# Designing a minibinder against Vairimorpha Mtq2-Trm112

The target was the methyltransferase Mtq2-Trm112 from Vairimorpha.

Target sequence, possibly a single domain: MKIFVQAVFKCQRCTFNTNTILNIEEQRHVETNYNTELLKGFLENNEMKEFLKRLQPQFDFLTDDDITNPLVSKNVKTLLFEIDIVNGYLQCEGCKLIYPIRDSILDTVDCIEQ

Starting binder: NLEEIREEIKEVLREILDRKGVTDVSDEKIEEVVDLLEMVYGGPEEVRYVIEENGQYPLLSDFLDFLIIKNQ

Predicted structure:
């Protein structure tokens, strides 16, 4: 799972937009071919900036400048697209439902009740 | 054939949009969504695998909501 997937994912059980917590069991670096023009529409979005702020404590290489100017930030591109979560899970902060990440794929079908 | 796979992905995206009542999305915008999905998953075959083998239509719906931001 690339971290960008966490940014767009919505808990399937909650009736409100709730945040998820990422638990990492295994990650790897991956190389990604960027389309800079494509990214402009997504990285300057206020929703994306709020997401990046929430991740900053978990990823200490993110700076305040990275969040303010995400389109020109190598760190933001690295976070969202060059880190692959091989094993772990997303947990909904609202309902505590767990969405496993296995073989780099977020499982939105067979989730785990807490 | 990568062009056939890409066209299949677009058809799925339009089906999801039709279910949401969103029918005024340009072909150019759908192409941008496909380009992003390929960047996220590593290619058109990987995107098709997520759709066809893992049944992740709710996640694709979330991608469309985020990328075509209307009344979220």

Every structure and outcome here came from computational prediction, and none was measured in a lab.

## Helices 3 and 4 and the loop between them

The first step, N54R, was predicted to help binding. In binder helix 3, the asparagine had only grazed target I105 and V109, whereas arginine packed against I105. Nearby, binder Q56 gained hydrogen bonds to the side chain and backbone of target T108. Arginine's longer reach may have helped seat the binder against this target loop. N54R was kept, making this design the incumbent, or best so far.

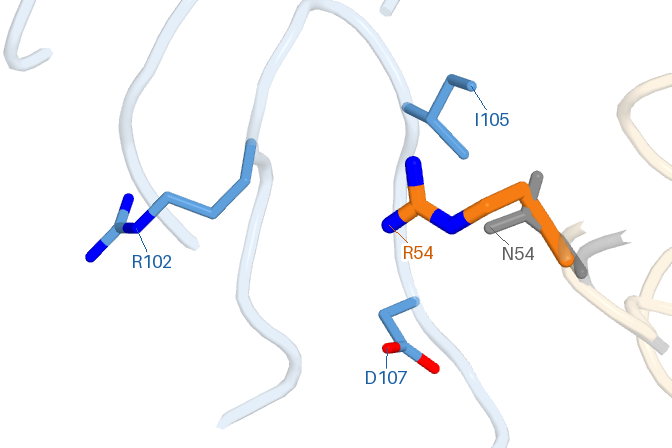
N54R near target R102, I105 and D107, with the old side chain gray, the new one orange and target residues blue. Here and below, any dashes link polar atoms that lie close in one sampled model; the discussion ignores those that don't recur across predictions.

Next came R54K, which impaired predicted binding. Lysine preserved the charge but only brushed target I105 and V109, much as asparagine had. Positive charge alone was apparently not enough, and arginine's broad, flat guanidinium group may have fitted the surface better. R54 stayed.

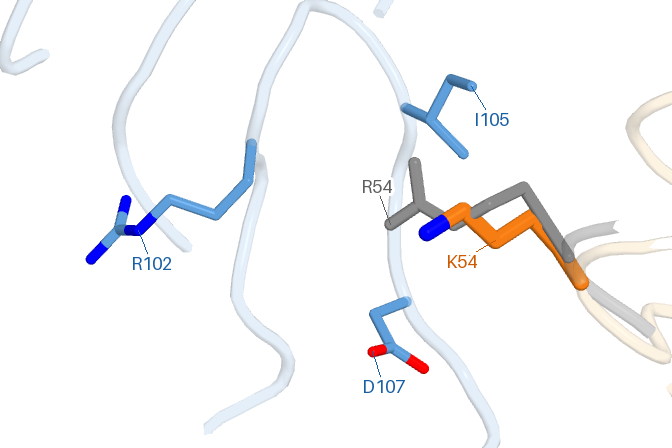
R54K near target R102, I105 and D107.

As for Y41I+G55Y+L59S, the binder was expected to bind far worse, and the model could not place it reliably. Binder Y41 and G55 had made only glancing contacts, while L59 in helix 4 had packed on target V5 and F9. A small, polar serine could have left that greasy patch uncovered, but replacing a loop glycine can also strain a backbone. The step could not separate these causes, and all three mutations were dropped.

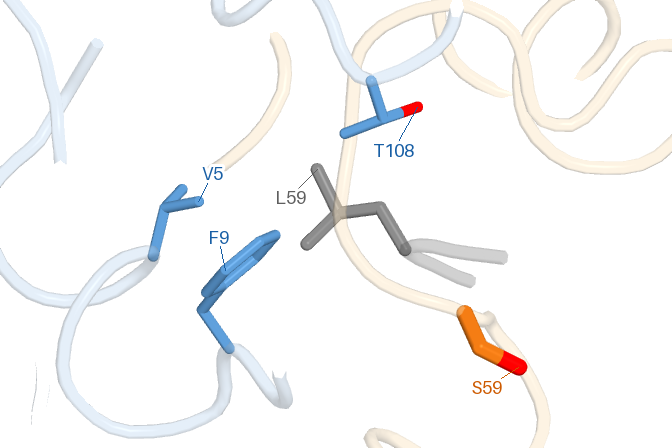
L59S beside target V5, F9 and T108.

Introduced into helix 4, K70E left predicted affinity about the same. The lysine had formed a salt bridge with target E47 while sitting close to the like-charged target K10. Glutamate reversed the arrangement, pairing with K10 and facing E47. Each charge thus met both attraction and repulsion, which probably explained the tie. The incumbent kept K70.

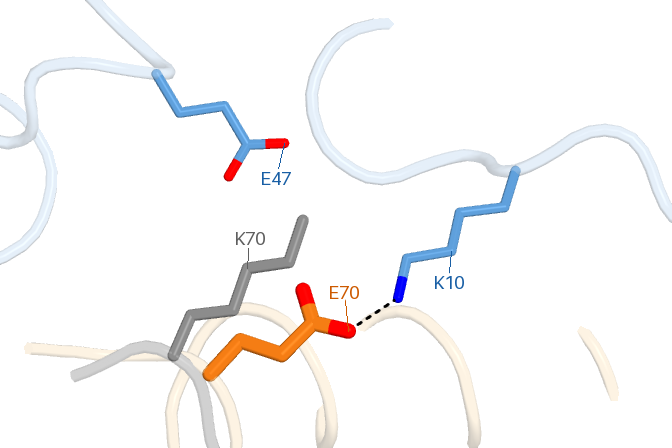
K70E with target K10 and E47.

The Q56M+F63Y+F66L form was modelled as gripping the target far less tightly, with no trustworthy bound arrangement. In the binder's loop, Q56 had hydrogen-bonded to target D107 and T108, a role methionine is poorly equipped for. In helix 4, F63 and F66 had both covered target F4 and V8, with F66 also reaching M48. An added hydroxyl at 63 or a smaller side chain at 66 could also have spoiled the fit. The set was discarded.

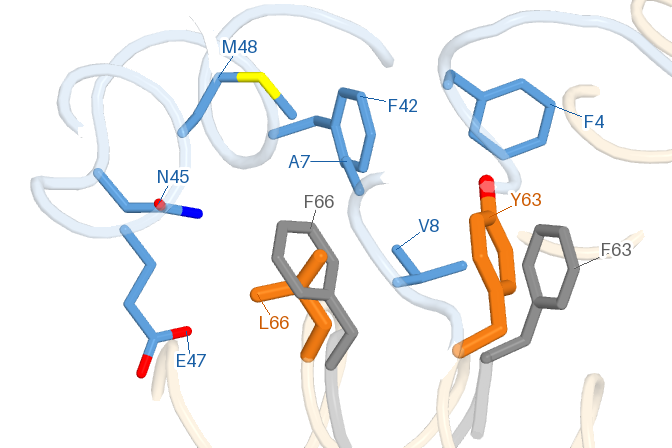
F66L+F63Y beside target F4, A7, V8, F42, N45, E47 and M48.

## Helix 2 and its neighbors

When M39F entered the incumbent, predicted binding held steady. The methionine in helix 2 had packed on target T32, Y34 and F81. Phenylalanine kept T32 and F81 but traded Y34 for target L39, and the backbone hydrogen bond to target K2 survived. The site seemed to accept a ring without rewarding it, so binder M39 remained.

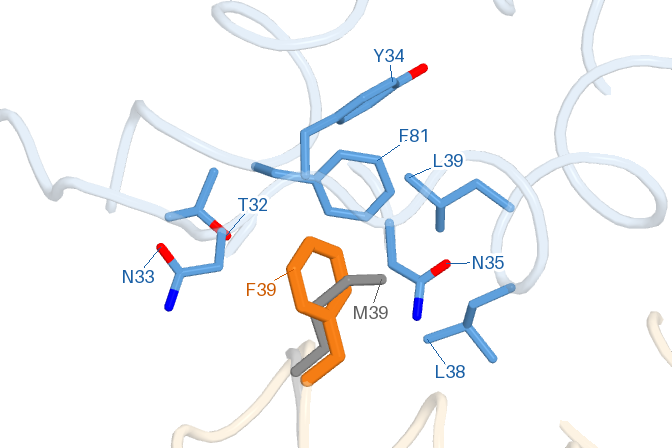
M39F among target T32, N33, Y34, N35, L38, L39 and F81.

The next step, V40G+L59M+K70Q, appeared to hurt binding in the model. Binder V40 had packed on target F4 and made a backbone hydrogen bond to target K2, but glycine hardly reached either. Binder M59 kept target V5 and exchanged F9 for L106, while binder Q70 replaced the salt bridge to target E47 with a hydrogen bond to N45. Glycine was a plausible culprit, since it removes packing and destabilizes helices, but it was not tested alone. None was retained.

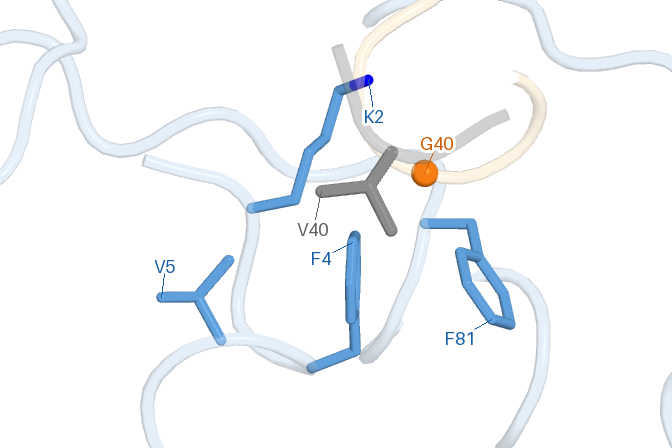
V40G beside target K2, F4, V5 and F81.

The binder was then changed by L36I, and predicted binding improved. Leucine in helix 2 had touched target F4, L38, F42 and F81, whereas isoleucine packed only on L38 and F42. The contacts did not explain the gain, although branching closer to the backbone may have subtly altered the fit. L36I joined the incumbent.

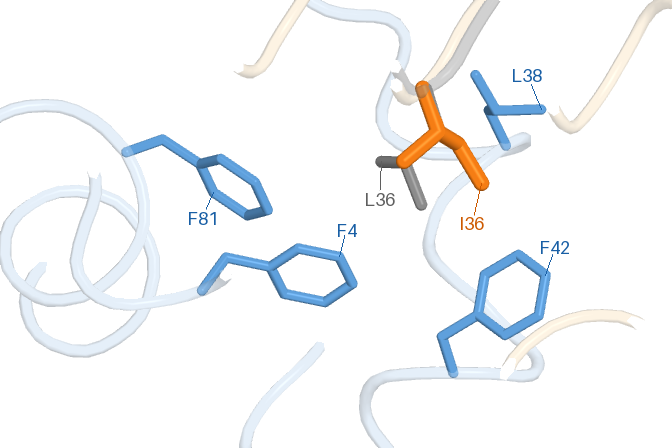
L36I against target F4, L38, F42 and F81.

With M39I+V50I+N71Q, the binder was expected to bind about as well as before. Binder I39 kept target Y34, F81 and the backbone bond to K2, but lost target L39. Position 50 still only skimmed target I105. Near the end of helix 4, Q71 reached target F42, where asparagine had no consistent partner, while binder Q56 lost touch with target D107. These shifts may have offset one another, and the incumbent stood.

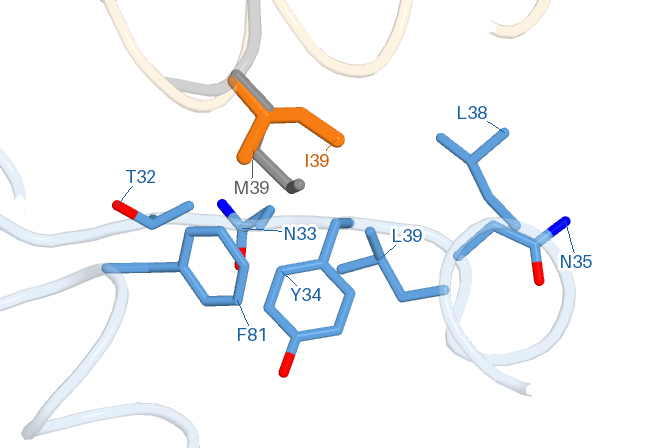
M39I among target T32, N33, Y34, N35, L38, L39 and F81.

## Side chains along helices 3 and 4

On its own, V50I conserved predicted affinity. Both side chains made only marginal contact with target I105, suggesting that this helix 3 position lay too far out for one extra carbon to matter. V50 stayed.

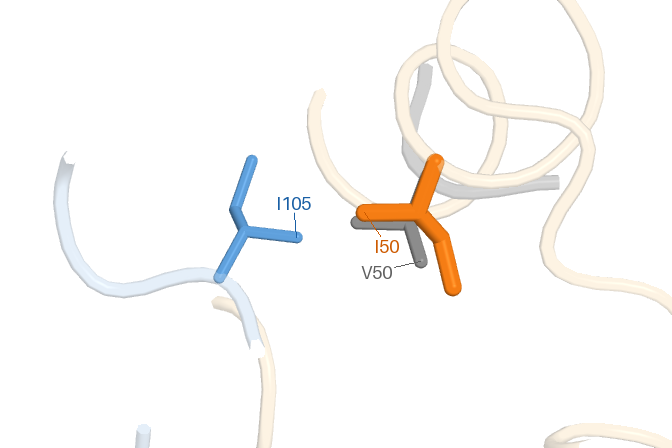
V50I near target I105.

The Y49F+L67F+K70R form held the target less tightly in the prediction. Locally, little was lost: binder F49 still packed on target I105, F67 added target F4 to the leucine's contact with F42, and R70 had the same charged neighbors as lysine. Elsewhere, however, binder I36 lost target F42. Target D107 also lost its hydrogen bond with binder Q56 and the salt bridge it had by then formed with binder R54, which switched to target D103. Added bulk may have nudged the binder out of position. The set was rejected.

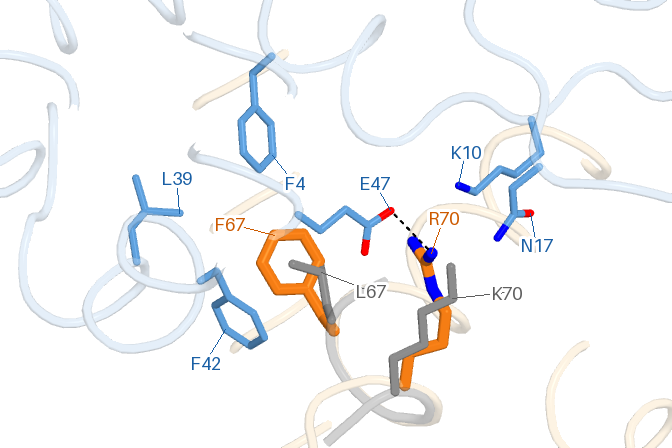
K70R+L67F near target F4, K10, N17, L39, F42 and E47.

When V40I+Y49F+F66W was introduced, predicted binding declined. Binder I40 kept valine's contacts with target K2 and F4, but F49 no longer rested steadily on target I105. Binder W66 retained target V8 and F42 while exchanging F4 for M48, and binder Q56 moved from target D107 to the backbone of L106. The larger ring or the missing tyrosine hydroxyl could have contributed, but neither was isolated. The incumbent was unchanged.

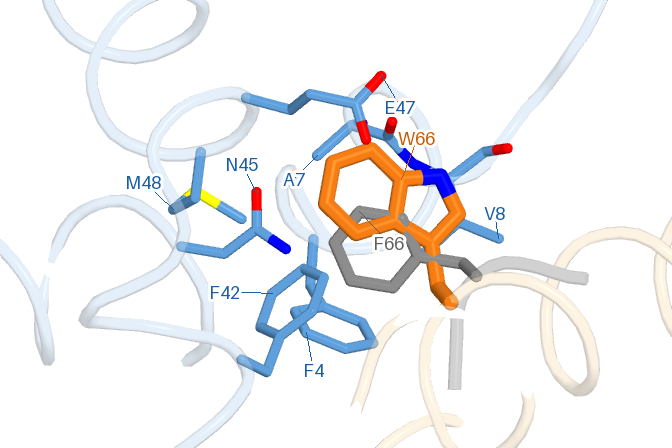
F66W among target F4, A7, V8, F42, N45, E47 and M48.

## Contacts with the target's N-terminal region and C-terminal loop

The following step, E32F+V40E+L59M, was computed to help binding. In helix 2, F32 put a hydrophobic ring against target L38, where glutamate had packed before. Binder E40 hydrogen-bonded to the backbone of target K2 and packed on V5, giving up valine's packing on K2 and F4. In helix 4, M59 kept target V5, F9 and T108 and added V8. Binder M39 picked up target F4 and T32, although binder Y49 and R54 left target I105.

Better coverage of the target's hydrophobic surface was a reasonable explanation, but no single mutation could take the credit. L59M had also appeared in the weaker V40G combination, so it did not guarantee a gain. All three were carried forward.

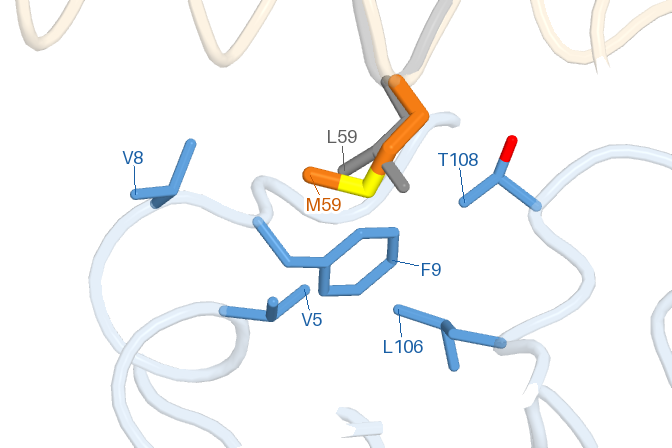
L59M against target V5, V8, F9, L106 and T108.

The new incumbent was changed by M39I alone, with no net effect on predicted binding. Isoleucine kept target F4 and the backbone bond to K2, gained Y34, and lost T32, L38 and F81. As with phenylalanine, a different hydrophobic shape seemed to serve about equally well. Methionine stayed.

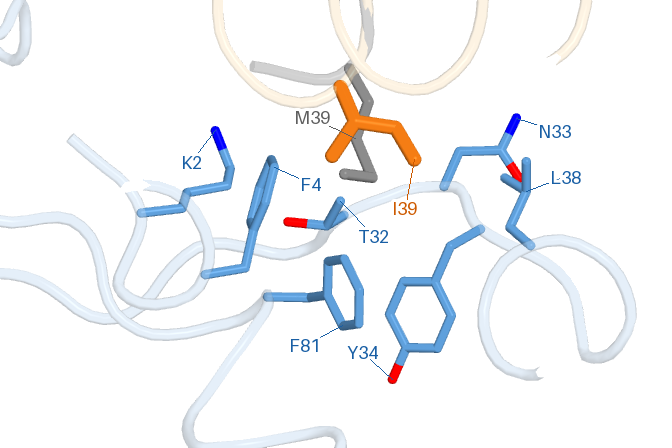
M39I near target K2, F4, T32, N33, Y34, L38 and F81.

As for Q56V+L67H+N71H, predicted binding ended up far worse, and no convincing complex emerged. Valine's side chain could not supply binder Q56's hydrogen bonds to target D107 and T108. Histidine at 67 replaced a leucine that had packed on target F42 with a more polar ring. Binder N71 had only skirted target G41 and N45, making the other two mutations likelier causes. All were dropped.

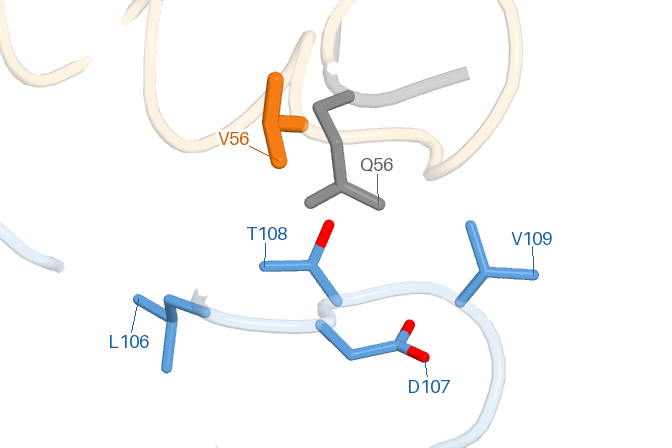
Q56V beside target L106, D107, T108 and V109.

Introduced together, R54K+Q56Y+N71T severely compromised predicted affinity, despite several new contacts. Binder K54 kept the salt bridge to target D107 and added backbone hydrogen bonds with T108, while binder T71 packed on target G41. However, binder Y56 abandoned target D107 and T108 for L106, and distant binder M39 lost its backbone bond to target K2 and its packing on F4 and T32. Rearranging one side of the interface may have loosened the other. The incumbent stood.

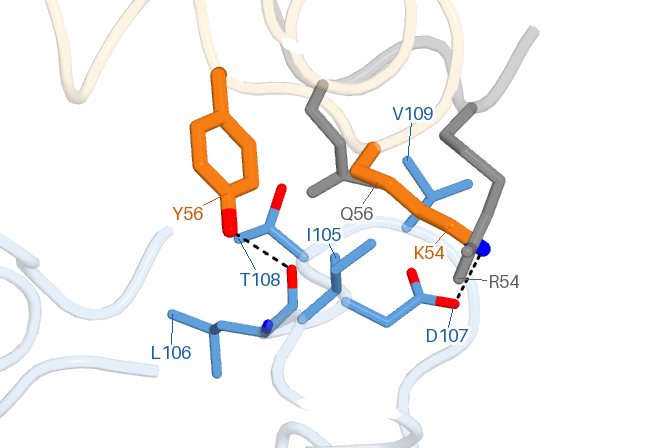
R54K+Q56Y near target I105, L106, D107, T108 and V109.

## The assembled interface

The best design overall carried E32F+L36I+V40E+N54R+L59M. It was predicted to bind far better than the starting binder, with a confidently modelled interface.

Final binder: NLEEIREEIKEVLREILDRKGVTDVSDEKIEFVVDILEMEYGGPEEVRYVIEERGQYPMLSDFLDFLIIKNQ

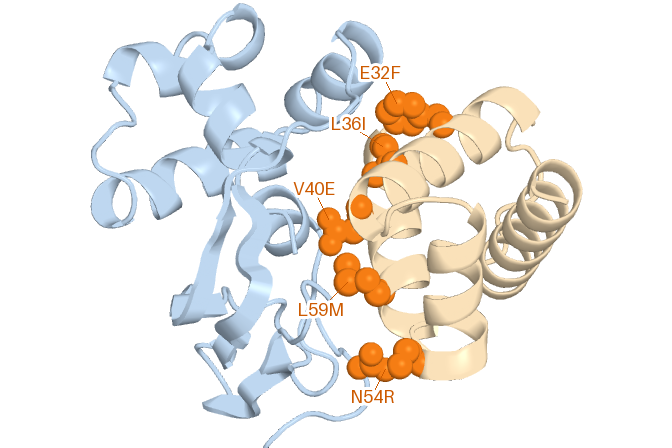
The final complex, with the target pale blue, the binder pale orange and side chains that differ from the start shown as orange spheres.

## What this target wants from a binder

The predictions favored hydrophobic coverage of target F4, V5, V8, F9, L38 and F42. Binder F32, I36 and M39 supplied it from helix 2, and M59, F63, F66 and L67 from helix 4. Isoleucine was preferred over leucine at 36, while 39 accepted methionine, isoleucine or phenylalanine.

Around that core, the favored design used polar anchors. Binder R54 paired with target D107, and binder Q56 hydrogen-bonded to target D107 and T108. Binder M39 and E40 hydrogen-bonded to target K2, while binder D62 and D65 engaged target K10. Position 70 tolerated either charge, and 50 took valine or isoleucine equally well.

The predictions argued against lysine at 54 and against replacing Q56, since every combination that changed the glutamine fared far worse. They also disfavored sets with glycine at 40, more polar residues at 59, 63 or 67, or larger rings at 66 or 67. Apart from R54K, these warnings came from combined mutations, so individual blame remained uncertain.